# Reviewing a minibinder against a bacterial methylated-DNA--protein-cysteine methyltransferase

The starting design is a 71-residue helical minibinder that lies against the methyltransferase with its first and third helices.

Target: MTETNGARMTEMTEVATTYRHDLDSPIGPLVLLADSDGALTGLLYPGHRTIALAEGAVADPAPFRDVQTQLEEYFAGVRTTFDVRLAPVGTSFQRAAWEQLLLIPFGETRTYGQIADALGQPGAARAVGLANNRNPISIIVPCHRVIGAGGNLTGYGGGIDAKKFLLDLESRGSTLF

Starting design: QKALRVLRRLRRLVRAGDFDAAFEVLERERRKEQEAAARGINVRRARVFIALYERFLDFVREQKEAYEARQ

Predicted complex (target, then binder):
């Protein structure tokens, strides 16, 4: 009995990185990753835990021209929100946590506990911290806006200096000087 | 070249109350980027850094004013 092509349509279950583009930035070199449709799958710094996702990707700046412009405007201080299609790969919990991060406005912060509460899982702050650390799309999914209950900056995958820089940029320096 | 190193130095200077030195660091870094842009070298990048350093100058001015108001 021959299975139809439709029975093997599992190719729709995961998004794979196809393209990469390296971008210089005020916080150091960044790697942008996108799938074959141009949806962003990564925005990574050189030490990011998921930098291996960039392996095998084809270097092509074309899918990234719009997001690069938006990032340049953000770093220049004239953009506070992003209009970019995102396809981050992660567990259901990770994606739910990252969706909560997207709700944090520019210039605001939340604690890990506040994110856990928003997920309907009070007491899951540690798991939120792990998900925050594994965010594959830095800056645009604003993991830097999540801080510890005492105001500490742990849990950011881009390093403490980068997190301080981003928070300072968003607060015009008032929170970190 | 990285703005992170500039920001780290600025934090130390501002915390020490050495606002003149903080302004000098930022003005020097901004001038380097202005010169690169004038030569046509990485103009898009240079304009981002120039805008960033101008905002940092504003931040340092605000910190200086706040410090002086407390004295």

Binder Leu4, Leu7, Leu52 and Phe56 gather around target Phe165, while binder Ala3, Phe49 and Leu52 meet the loop at target Pro26. Around them, binder Arg8, Arg44 and Arg45 form salt bridges with target Asp161, Glu72 and Asp24, respectively.

All structures and outcomes here are computed, and none has been checked by experiment. Each trial is compared with the parent, the best design up to that point.

## 1. R44E, V48L and L52Q

Binder Arg44 pairs with target Glu72, Val48 rests against target Glu72 and Phe75, and Leu52 touches target Pro26 and Phe165. Together the mutations bring a large predicted loss, leaving no reliable placement for the binder. Facing like charges and a polar amide in a hydrophobic patch are both plausible causes.

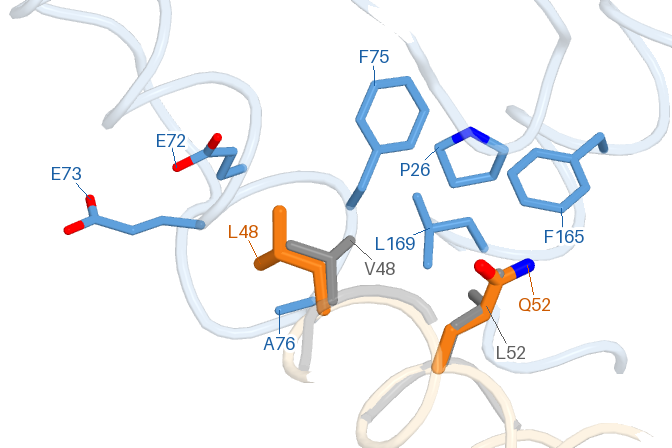
L52Q and V48L, overlaid on the parent's pose near target Pro26, Phe75 and Phe165, with old side chains gray, new ones orange and target residues blue. In every panel, a dashed line is a polar contact in that particular model; a bond that most other predictions lack is treated as absent in the text.

## 2. R45N, V48K and F59Q

Binder Arg45 bridges to target Asp24, Val48 sits by target Glu72 and Phe75, and Phe59 lies against target Arg172 and Gly173. The variant comes out far behind in the prediction, and its position is uncertain. Losing two hydrophobic side chains may matter, but this trial cannot apportion blame.

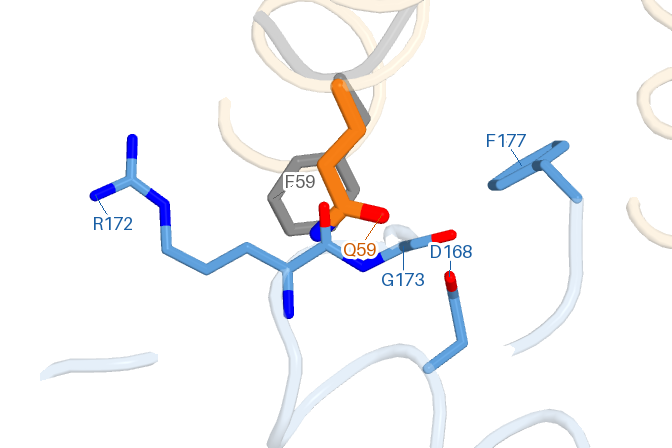
F59Q, overlaid on the parent's pose near target Arg172, Gly173 and Phe177.

## 3. R11K, V14A and R44E

Binder Arg11 hydrogen-bonds to the backbone of target Lys164 and touches target Phe177, which Val14 only grazes. Arg44 pairs with target Glu72. Predicted affinity falls sharply, and no convincing complex emerges. The charge reversal shared with trial 1 is a suspect, though it is not isolated.

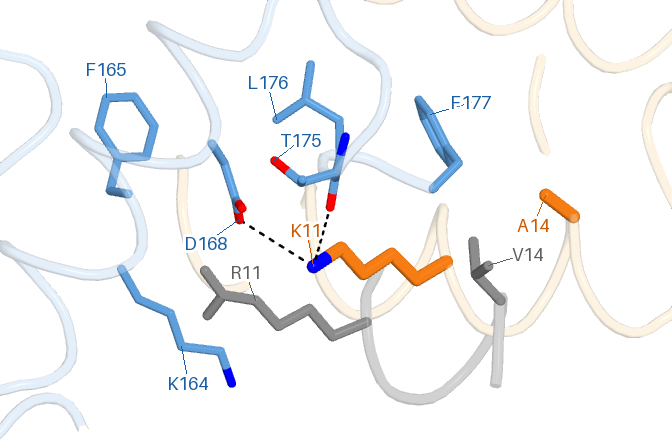
R11K and V14A beside target Lys164, Asp168 and Phe177.

## 4. F49T

Binder Phe49 covers target Ser25 and Pro26. Threonine here is computed to be strongly unfavorable, with no dependable docking. Aromatic rings sit well against proline, and a short polar side chain probably cannot supply that surface.

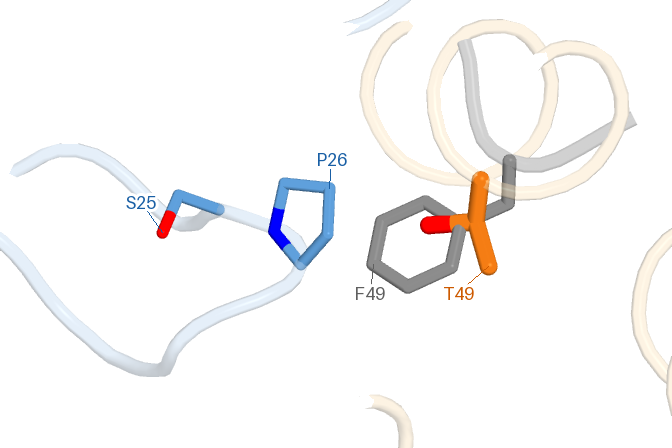
F49T beside target Ser25 and Pro26.

## 5. L10A

Binder Leu10 just brushes target Phe177. With alanine, the prediction is essentially unchanged. Ala10 has no lasting target contact, while binder Arg55 gains a hydrogen bond to the backbone of target Gly77 and Phe56 reaches target Asp168. The leucine seems peripheral, and the parent keeps it.

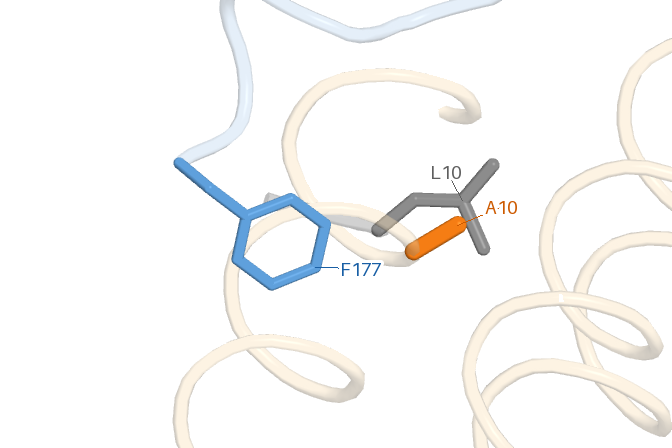
L10A near target Phe177.

## 6. Q63K

Binder Gln63, on the third helix, makes no consistent contact with the target. The modelled interaction gets much stronger, and this variant becomes the parent. Lys63 lies against target Phe177, and binder Arg11 gains hydrogen bonds to the side chain and backbone of target Thr175. Lysine's long aliphatic stem suits an aromatic neighbor and may help hold the target's C-terminal tail in place.

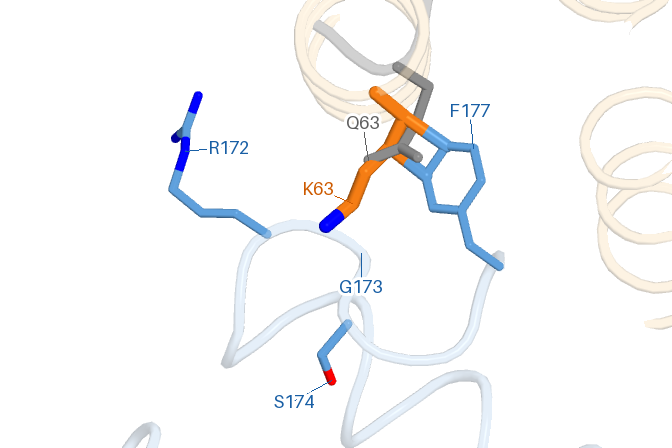
Q63K near target Arg172, Ser174 and Phe177.

## 7. A51D

Binder Ala51 sits against target Ala76. The result is a large predicted loss, with the binder's location unresolved. A close contact between methyl groups probably offers aspartate neither room nor a partner for its charge.

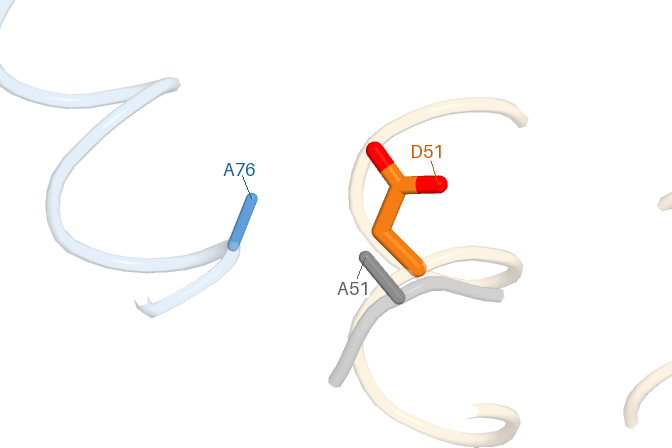
A51D opposite target Ala76.

## 8. A3L

Binder Ala3 touches target Pro26. Predicted affinity drops steeply with leucine, and no trustworthy pose remains. Both residues are nonpolar, so size is the likely problem: extra bulk may push the first helix off the loop.

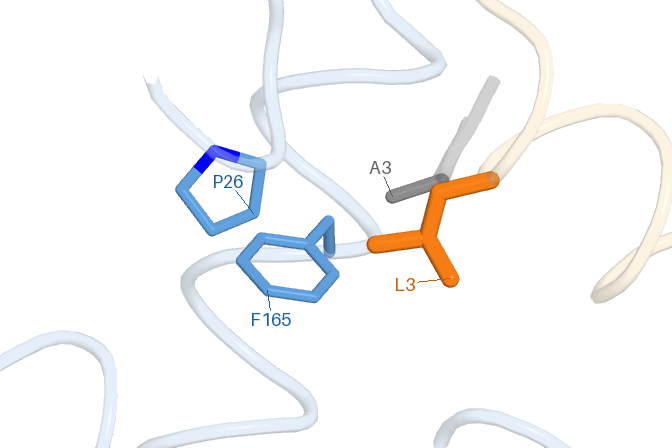
A3L near target Pro26 and Phe165.

## 9. F59Q

Binder Phe59 leans on target Arg172 in the current parent. Made alone, this mutation comes out far behind in the prediction. Gln59 instead touches target Gly173, Leu176 and Phe177. Binder Leu7 and Leu10 pick up target Phe177, but Arg11 trades its bonds to target Thr175 for one to the Leu176 backbone. The ring may be needed to support the tail's earlier arrangement, and its removal could also have contributed in trial 2.

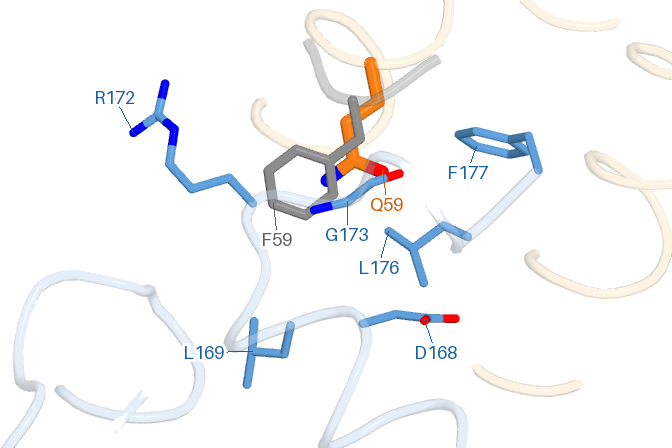
F59Q among target Arg172, Gly173, Leu176 and Phe177.

## 10. R15K, F49Y and F56K

Binder Arg15 touches target Phe177, Phe49 covers target Ser25 and Pro26, and Phe56 meets target Phe165 and Asp168. The modelled interaction gets weaker. Lys15 shifts to target Leu176, and Tyr49 keeps Pro26 while hydrogen-bonding to the Ser25 backbone. Lys56 leaves Phe165 to pair with Asp168 and bond to the backbone of target Gly173 and Thr175. Binder Arg11 loses its own links to Asp168 and the Thr175 backbone. The new polar contacts may not repay the lost aromatic packing, though no single mutation can be blamed.

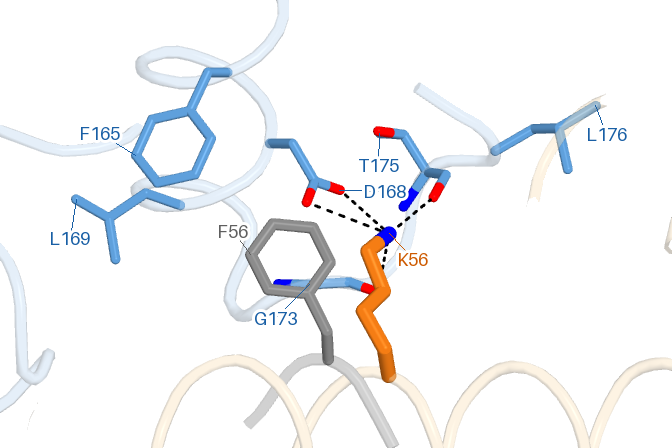
F56K near target Phe165, Asp168, Gly173 and Thr175.

## 11. L7Y

Binder Leu7 rests on target Phe165. Tyrosine is computed to be favorable and is carried forward. Tyr7 keeps that contact, extends to target Lys164, Asp168 and Leu176, and hydrogen-bonds to Asp168 and the Lys164 backbone. Adding polar bonds while preserving hydrophobic contact probably outweighs the losses elsewhere, which include binder Arg11's salt bridge to Asp168.

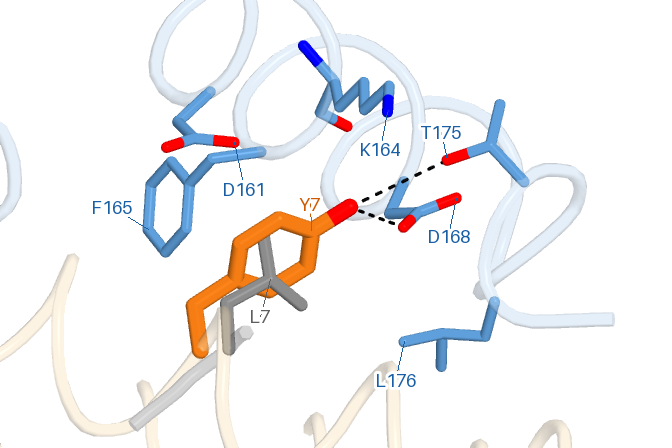
L7Y among target Lys164, Phe165, Asp168 and Leu176.

## 12. R8K

Binder Arg8 lies against target Asp161 and forms a salt bridge with it. Predicted affinity holds level. Lys8 preserves both interactions, suggesting that either positive side chain serves. The parent retains arginine.

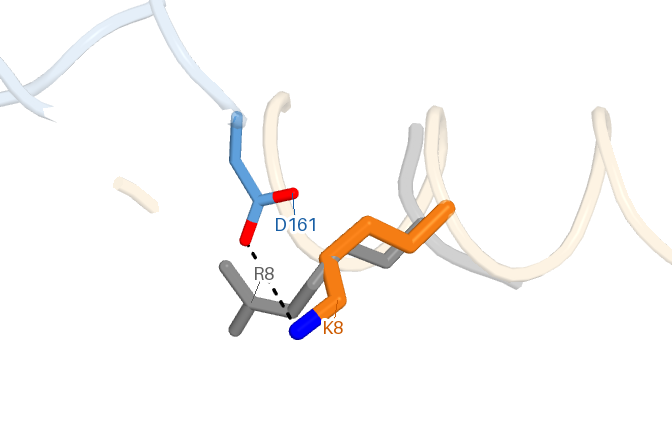
R8K beside target Asp161.

## 13. E65R

Binder Glu65 has no regular partner on the target. Reversing its charge makes little difference to the prediction, and the mutation is not kept. Arg65 also stays clear of the target, which likely explains the tolerance.

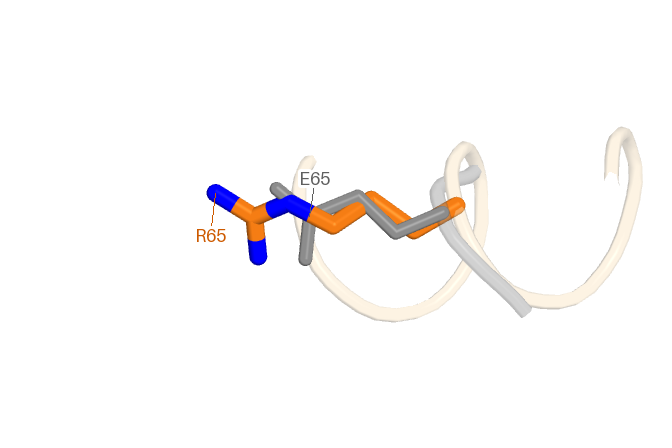
E65R, with no target residue near enough to draw.

## 14. R45K

Binder Arg45 forms a salt bridge with target Asp24. The variant comes out about even in the prediction, so the parent stands. Lys45 only skims Asp24, suggesting that this bridge contributes little.

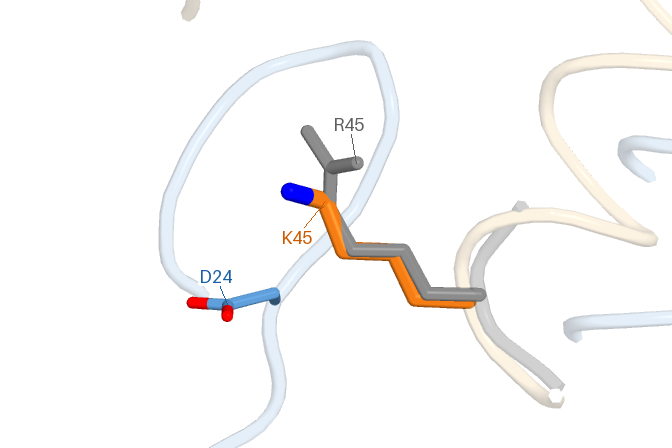
R45K near target Asp24.

## 15. Q1S, R55Q and E68L

Binder Gln1 touches target Gly28, Arg55 lies by target Gly77 and close to the like-charged Arg172, and Glu68 has no persistent target contact. The combination yields a predicted gain and is kept. Ser1 hydrogen-bonds to the backbone of target Pro26, and Gln55 to that of target Phe75 and Ala76. Leu68 stays off the interface, and binder Glu62 loses a salt bridge to target Arg172. The backbone bonds and reduced repulsion plausibly help, but the mutations cannot be credited separately.

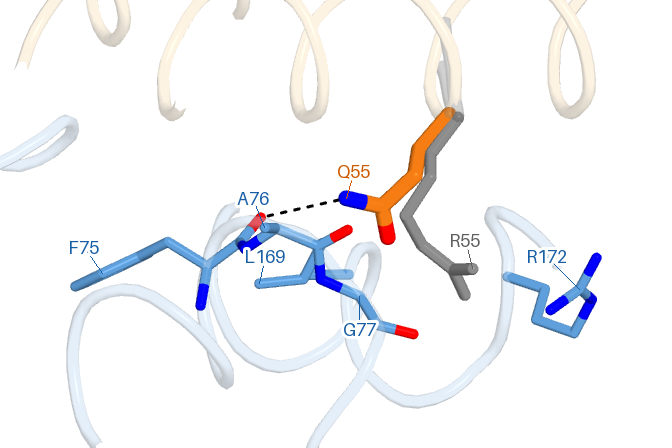
R55Q near target Phe75, Ala76 and Arg172.

## The resulting design

The best design carries Q1S, L7Y, R55Q, Q63K and E68L. It comes out far ahead of the start in the prediction, with a confidently modelled interface.

Final design: SKALRVYRRLRRLVRAGDFDAAFEVLERERRKEQEAAARGINVRRARVFIALYEQFLDFVREKKEAYLARQ

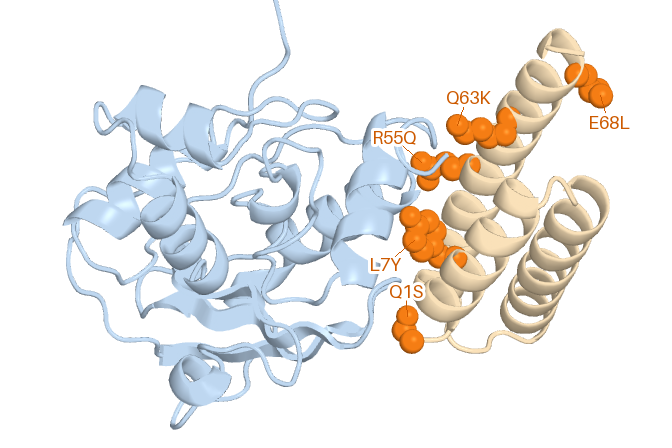
The final complex, with the target pale blue, the binder pale orange and side chains that differ from the start as orange spheres.

## What this target wants

The predictions favor hydrophobic coverage of target Pro26 and Phe165, supplied by binder Leu4, Tyr7, Phe49, Leu52 and Phe56. Tyrosine suits position 7 because it adds hydrogen bonds without giving up that coverage. Toward the target's tail, they favor an aromatic ring at binder position 59 and lysine at 63.

At the edges, either arginine or lysine serves at binder positions 8 and 45. Arg44 opposite target Glu72 is worth preserving, and Ser1 and Gln55 offer backbone hydrogen bonds, although the evidence for these comes from combined mutations. Binder positions 10 and 65 tolerate the changes tried.

The predictions argue against bulk at binder position 3, aspartate at 51, and replacing Phe49 or Phe59 with smaller polar residues. More tentatively, they disfavor trading hydrophobic contact at 52 or 56 for polar chemistry.